Substitutions in a minibinder against a DUF4258 domain-containing protein

The target is a DUF4258 domain-containing protein, with the sequence: MPVVITEHARKRLNQKRQENISTSDIIEAASGIPGHIPSATRFRGFVAKSGRVFDIVAKDIPGRRLVVTVIGK

The starting binder has the sequence: SPRYIIEKFLRNAPGKKVVAKQIYDFFGVKSLDELTEEQKEIIVSAIRQVYKENGGKFDYEKFFPEDEDDEDNYMLLYMILAYLETYKYLNQ

In silico complex, binder last:
């Protein structure tokens, strides 16, 4: 299932709070969530390649998984 | 009316200035007055769907109250944006 990073999530990645978290980290995290995500849900505690901890908000739509936002820890 | 529904939603949303700005940015406008009637109906549909998904009310404690960062107050925004992105995808 393709992962789509929304414009909002991409803007968040350019902020200092999301420093050292990459689009590939987000795609890997979202791809690893099992099952169907019927409504926007916050998933906590992913670890970026850099070692940074982050959460994502994701929702499934037909044929895609949207990453609505990313939250650096 | 669509305007009234949007105004009521925004008035009650935590972080209402941020919520409003993000919704307007999605449509490339700067204010409620610049939205077309079609755009307002899309926003109303998103609001109604989010209410339906939350049992006819917004329960801010379900949106991760244990996480003290500012972003927990914006879960309503994220639910609206997810719906708007879904609408865009389905109508491209």
């Amino acid at each position: 299932m393709p992962v789509v990073i929304t414009e909002h999530a991409r803007k968040r990645l350019n902020q200092k709070r999301q420093e050292n978290i990459s689009t590939s980290d987000i795609i890997e995290a979202a791809s690893g969530i099992p099952g169907h995500i019927p409504s926007a849900t916050r998933f906590r505690g992913f670890v970026a390649k850099s070692g940074r901890v982050f959460d994502i908000v994701a929702k499934d739509i037909p044929g895609r998984r949207l990453v609505v936002t990313v939250i650096g820890k | 009316s669509p305007r009234y529904i949007i105004e009521k939603f925004l008035r009650n949303a935590p972080g209402k200035k941020v919520v409003a700005k993000q919704i307007y940015d999605f449509f490339g406008v700067k204010s409620l007055d610049e939205l077309t009637e079609e755009q307002k109906e899309i926003i109303v549909s998103a609001i109604r769907q989010v209410y339906k998904e939350n049992g006819g009310k917004f329960d801010y404690e379900k949106f991760f109250p244990e996480d003290e960062d500012d972003e927990d107050n914006y879960m309503l925004l994220y639910m609206i944006l997810a719906y708007l992105e879904t609408y865009k995808y389905l109508n491209q």

All structures here are computational predictions, and all outcomes are computed from their interfaces rather than measured.

The first design changes the binder by Asp69Glu and Glu85Arg. Asp69, in a loop, grazes target Arg17, while Glu85, in helix 4, rests against target Thr6. Introduced into the starting binder, the pair produces a large loss in predicted binding. The variant cannot be placed reliably on the target, so its contacts are unknown. The charge reversal at 85 is the more drastic change, but either substitution could be responsible.

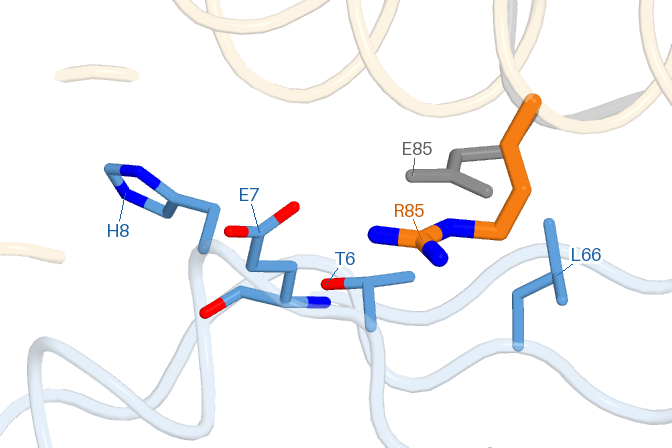
Glu85Arg, with the old side chain in gray, the new one in orange, and target Thr6, Glu7, His8 and Leu66 in blue. Throughout, dashed lines are the polar contacts of just the one model drawn; some don't hold up in repeat predictions, and the text doesn't count them.

The next design makes Glu68Asp, at a loop position with no lasting target contact. The prediction reads as probably no real difference in affinity. Aspartate also makes no stable contact, so shortening the side chain while keeping its charge seems to matter little here. The starting binder is retained.

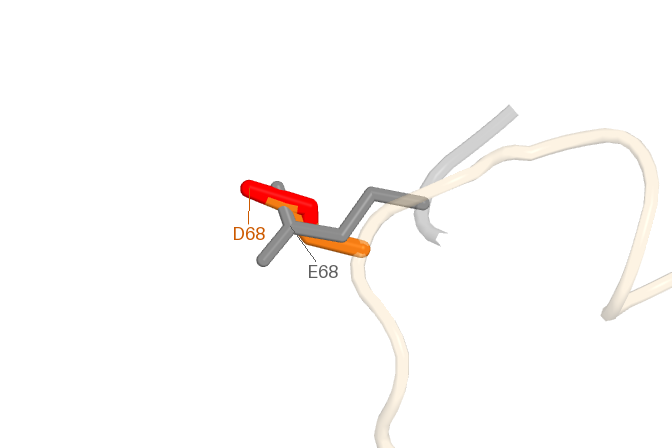
Glu68Asp, with no target residue near enough to draw.

Phe64Tyr, Glu71Leu, Leu81Lys and Ala82Gln come together. In the binder's loop, Phe64 has no regular partner, while Glu71 forms a salt bridge with target Arg12 and touches target Ile71. In helix 4, Leu81 meets target His8 and Ala82 meets target Val68. In short, predicted binding is far worse. No dependable complex emerges, plausibly because the set removes a charge pair and makes nonpolar contact residues polar.

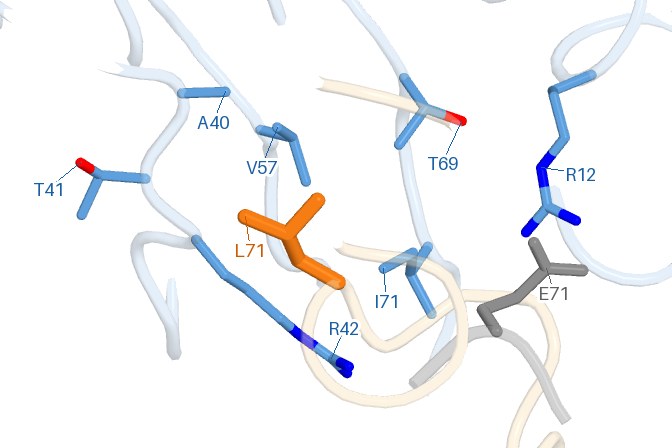
Glu71Leu near target Arg12, Arg42, Thr69 and Ile71.

Gln22Arg replaces a helix 2 residue that hydrogen-bonds to target His8, and Ala82Ile enlarges the side chain facing target Val68. The binder carrying both is predicted to fall far short of the starting design. Its position on the target is uncertain. Branched isoleucine may crowd the target's strand, or arginine may be a poor partner for the histidine.

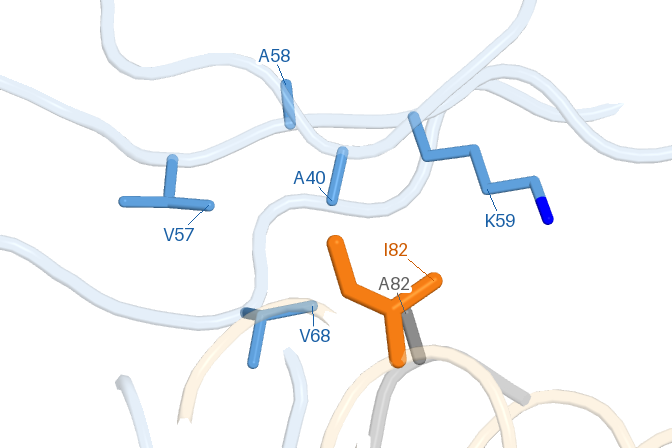
Ala82Ile among target Ala40, Val57, Lys59 and Val68.

Another design combines Phe64His, Asp69Tyr, Met75Arg and Glu85Arg. In the loop, Phe64 lacks a partner and Asp69 brushes target Arg17; in helix 4, Met75 lies against target Val57 and Glu85 against target Thr6. Together they are a major setback for modelled binding. No clear binding mode remains. Removing acids and adding arginines makes the binder more positive, which probably suits this arginine- and lysine-rich site poorly.

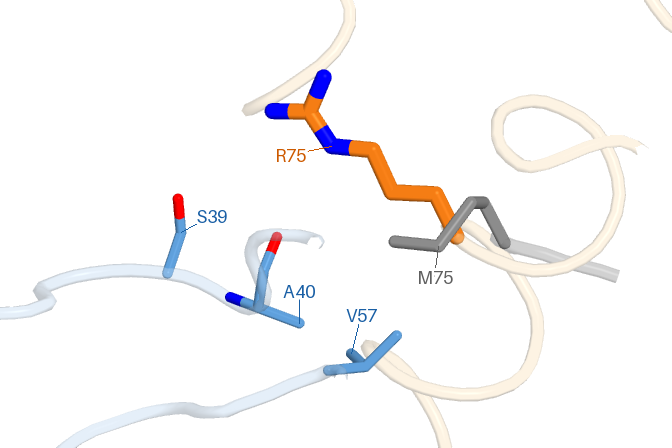
Met75Arg beside target Ser39, Ala40 and Val57.

Tyr83Glu alters a helix 4 residue that makes no persistent target contact. It can be called a winner for predicted binding. The glutamate forms a salt bridge with target Lys59, and since the substitution is made alone, this pairing of opposite charges is the likely source of the gain. The variant becomes the best design so far.

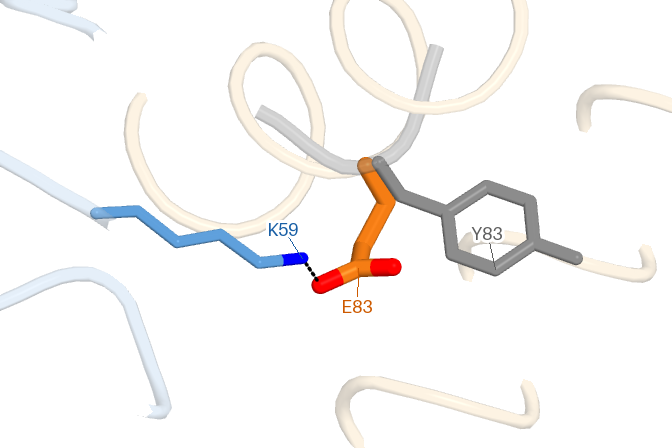
Tyr83Glu and target Lys59.

Ala82Pro and Leu90Phe follow in helix 4, where Ala82 touches target Val68 and Leu90 touches target Pro62. Introduced into the best design so far, they produce a large loss in computed binding. The complex can no longer be modelled with confidence. Proline lacks the backbone hydrogen that a helix uses for bonding and may distort helix 4, although the phenylalanine could also contribute.

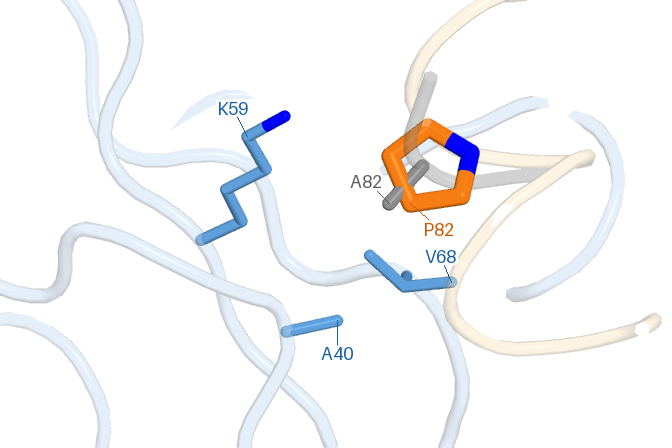
Ala82Pro near target Ala40, Lys59 and Val68.

Ala82Trp, made alone, swaps the methyl group against target Val68 for a bulky indole. The prediction points to a probable loss in affinity. Tryptophan reaches target Val57, Val68 and Thr69, but the binder shifts. It gains polar contacts with target Ser39, Lys73 and the Ala40 backbone, while binder Gln22 loses target His8, and binder Met75 and Tyr78 leave target Val57. The ring appears to fit only at the expense of packing elsewhere, and alanine stays.

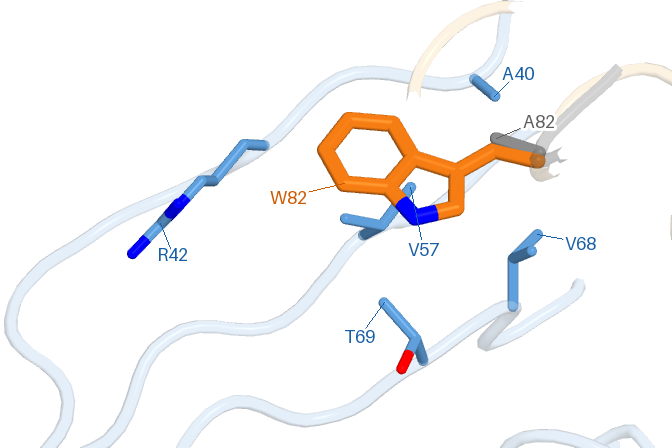
Ala82Trp with target Val57, Val68 and Thr69.

Glu83Gln removes the charge from the binder residue paired with target Lys59. The short version is likely no change in predicted binding. Glutamine hydrogen-bonds to the same lysine, suggesting that a polar group with this reach serves about as well as a full charge. The best design so far keeps Glu83.

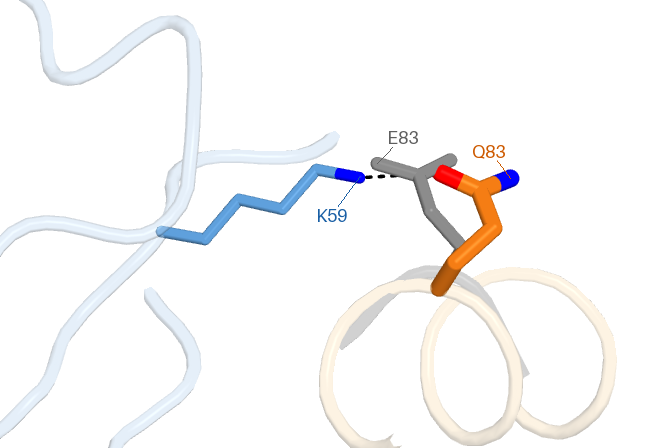
Glu83Gln and target Lys59.

The next design carries Asp69Glu, Met75Val, Ala82Tyr and Glu85Gln. Asp69 skims target Arg17, Met75 now lies across target Ala40, Thr41 and Val57, Ala82 meets target Val68, and Glu85 meets target Thr6. This binder greatly underperforms the best design so far in predicted binding. It has no reliable placement. Bulk at 82 is a suspect, but the larger tryptophan did less harm alone, so the other substitutions may add to the loss.

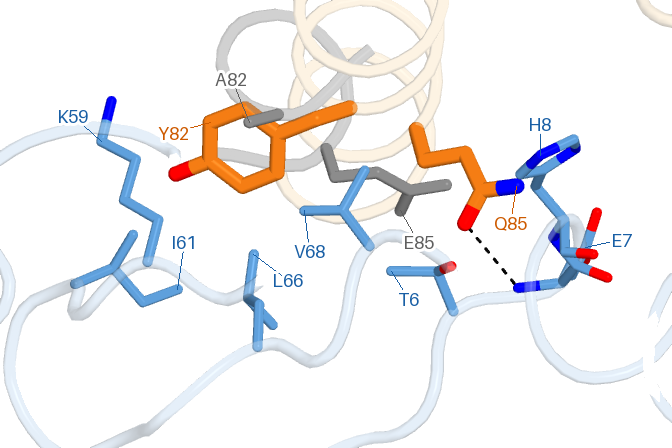
Ala82Tyr and Glu85Gln near target Thr6, His8, Leu66 and Val68.

Ile47Tyr in helix 3 is combined with Leu77Ile, Ile80Leu and Thr86Glu in helix 4. Of the old residues, only Thr86 consistently engages the target, hydrogen-bonding to its Lys59 and touching its Ile61. The combination is a setback for predicted binding. Glu86 keeps both partners, now through a salt bridge to the lysine, but the binder moves. Binder Glu61 gains target Lys11 and binder Leu81 gains target Val68, while binder Gln22 and Met75 lose target His8 and Val57, respectively. Altered packing within the binder may cause the shift, and the added salt bridges evidently do not compensate.

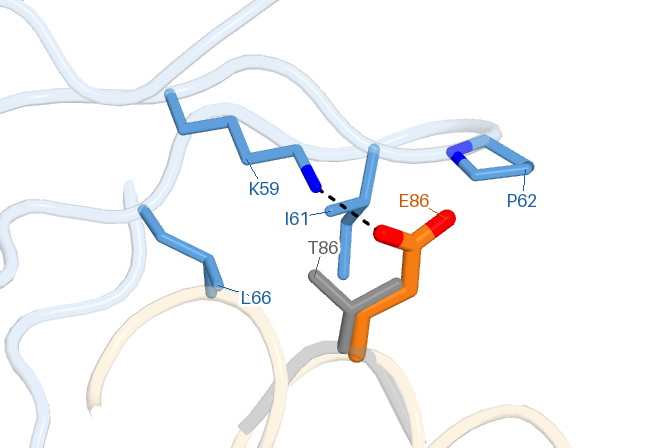
Thr86Glu beside target Lys59, Ile61, Pro62 and Leu66.

Met75Ser, Ala82Leu, Glu83Asp and Tyr89Gln run along helix 4. Met75 covers target Ala40, Thr41 and Val57; Ala82 touches target Val68; Glu83 pairs with target Lys59; and Tyr89 lies on target Val4, Ile61 and Leu66. The set is a loser for computed binding, by a wide margin. No trustworthy complex results. Lost aromatic packing, crowding at 82 and a shorter reach at 83 are all possible causes.

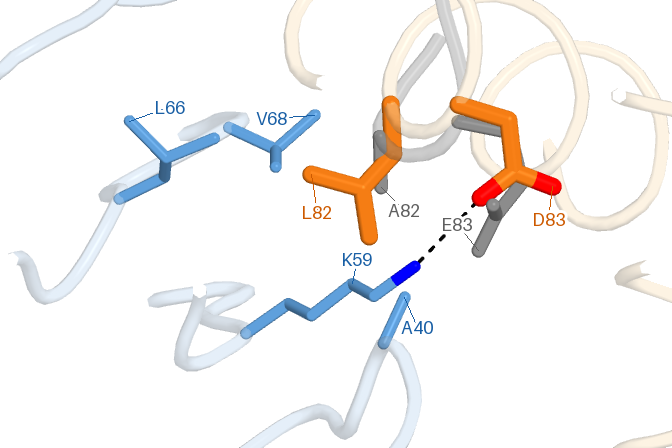
Ala82Leu and Glu83Asp with target Ala40, Lys59, Leu66 and Val68.

Glu53Val, in helix 3, accompanies Met79Arg, Ala82Arg and Tyr89Leu. Glu53 touches target Ser39, Met79 just reaches target Ala40, Ala82 faces target Val68, and Tyr89 covers target Val4, Ile61 and Leu66. Introduced into the best design so far, these produce a large loss in predicted binding. The bound arrangement is unresolved. The arginines would bring bulk and positive charge to a largely nonpolar patch beside target Lys59, a likely mismatch.

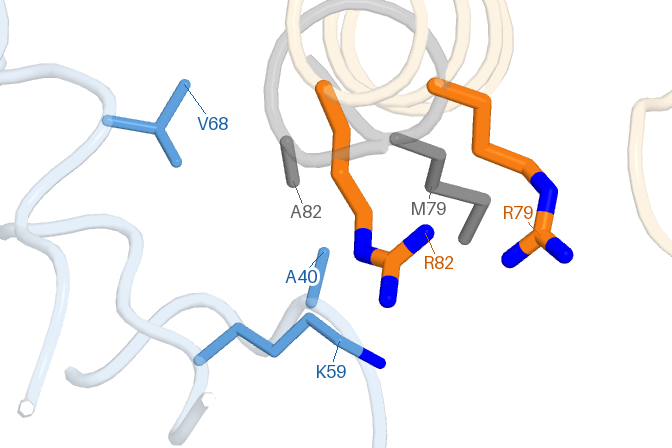
Ala82Arg and Met79Arg near target Ala40, Lys59 and Val68.

Glu68Asp returns, this time with Met75Gln. Glu68 has no stable partner, and Met75 sits against target Ala40, Thr41 and Val57. The prediction indicates a probable gain in affinity. Gln75 holds no lasting contact and binder Gln22 loses target His8, but the loop forms new salt bridges: Asp68 with target Arg17, Glu66 with target Arg44, and Asp70 with target Arg12 and Arg17. Since Glu68Asp alone was neutral in the starting binder, replacing the methionine may help the loop settle, perhaps in concert with the aspartate. Both substitutions are carried forward.

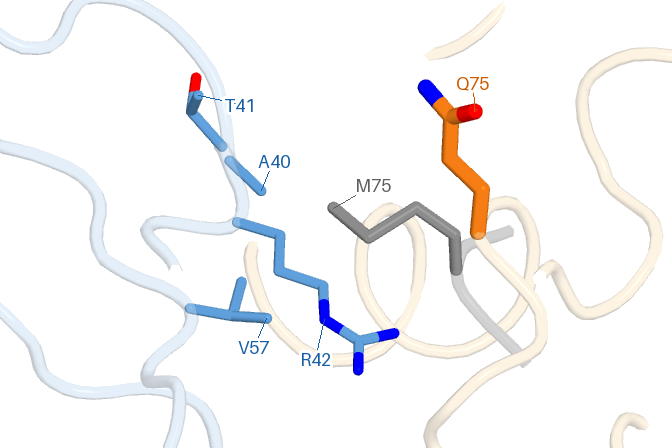
Met75Gln with target Ala40, Thr41, Arg42 and Val57.

Asp68Glu, Asp70Trp, Glu71Trp and Thr86Val are made on that background. Asp68 pairs with target Arg17, Asp70 with target Arg12 and Arg17, Glu71 currently lacks a firm contact, and Thr86 meets target Lys59 and Ile61. This binder is predicted to underperform the best design so far. None of the new loop residues holds on to the target, while Val86 lies against target Lys59, Ile61 and Leu66 without threonine's hydrogen bond. Binder Glu53 and Asp69 gain salt bridges to target Lys59 and Arg17, but binder Asp72 and Tyr89 lose packing against target Arg12 and Leu66. The loss of loop acids plausibly outweighs the gains.

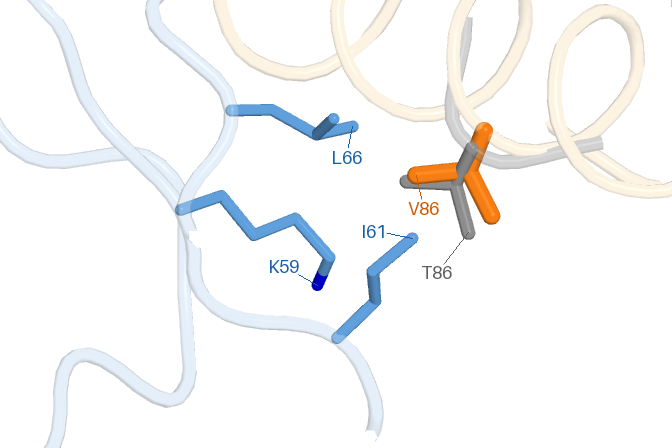
Thr86Val beside target Lys59, Ile61 and Leu66.

Ile6Val and Lys8Asn in helix 1 are joined by Phe64Asp and Asp70Pro in the loop. Among the old residues, only Asp70 has regular partners, target Arg12 and Arg17. The set counts as a winner for predicted binding and is kept. Asp64 forms salt bridges with target Arg44 and Lys73, while Val6, Asn8 and Pro70 make no sustained contact. Binder Asp67 and Asp69 take up target Arg17 and Arg12, and binder Glu53 trades target Ser39 for target Lys59. Binder Glu66 loses target Arg44, and binder Tyr78 leaves target Ala40. The loop's acids may now match the target's charges better, though no single substitution can be credited.

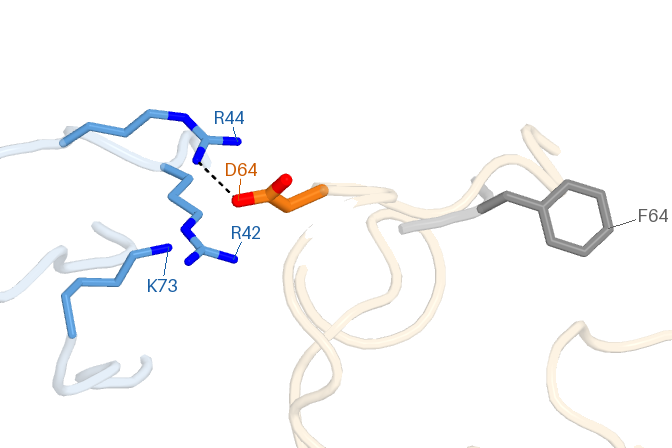
Phe64Asp with target Arg42, Arg44 and Lys73.

This design is the best overall, with a confidently modelled interface and far better predicted binding than the start. It carries Ile6Val, Lys8Asn, Phe64Asp, Glu68Asp, Asp70Pro, Met75Gln and Tyr83Glu, giving the sequence: SPRYIVENFLRNAPGKKVVAKQIYDFFGVKSLDELTEEQKEIIVSAIRQVYKENGGKFDYEKFDPEDDDPEDNYQLLYMILAELETYKYLNQ

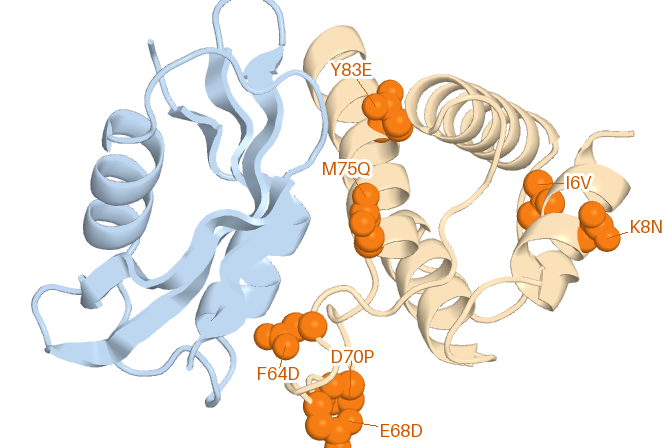
The whole final complex, with the target pale blue, the binder pale orange, and side chains that differ from the start as orange spheres.

For this target, the predictions favor an acidic loop next to a closely fitting helix. Binder Asp64, Asp67, Asp69, Glu71 and Asp72 spread negative charge across target Arg12, Arg17, Arg42, Arg44 and Lys73. Target Lys59 is met by binder Glu53 and by position 83, where glutamate or glutamine serves.

Along helix 4, the favored design places aromatic Tyr78 on target Arg42, Val57 and Thr69, and Tyr89 on target Val4, Ile61 and Arg64. Between them, binder Leu81, Glu85 and Thr86 meet target His8, Thr6 and Ile61, and the small Ala82 fits against target Val68. Methionine at 75 is dispensable. Every design that replaces Ala82 fares worse, although only tryptophan is tested alone. The predictions therefore favor keeping that position small and, on the weaker evidence of combined substitutions, avoiding added positive charge, proline within helix 4, and bulky nonpolar residues in place of the loop's acids.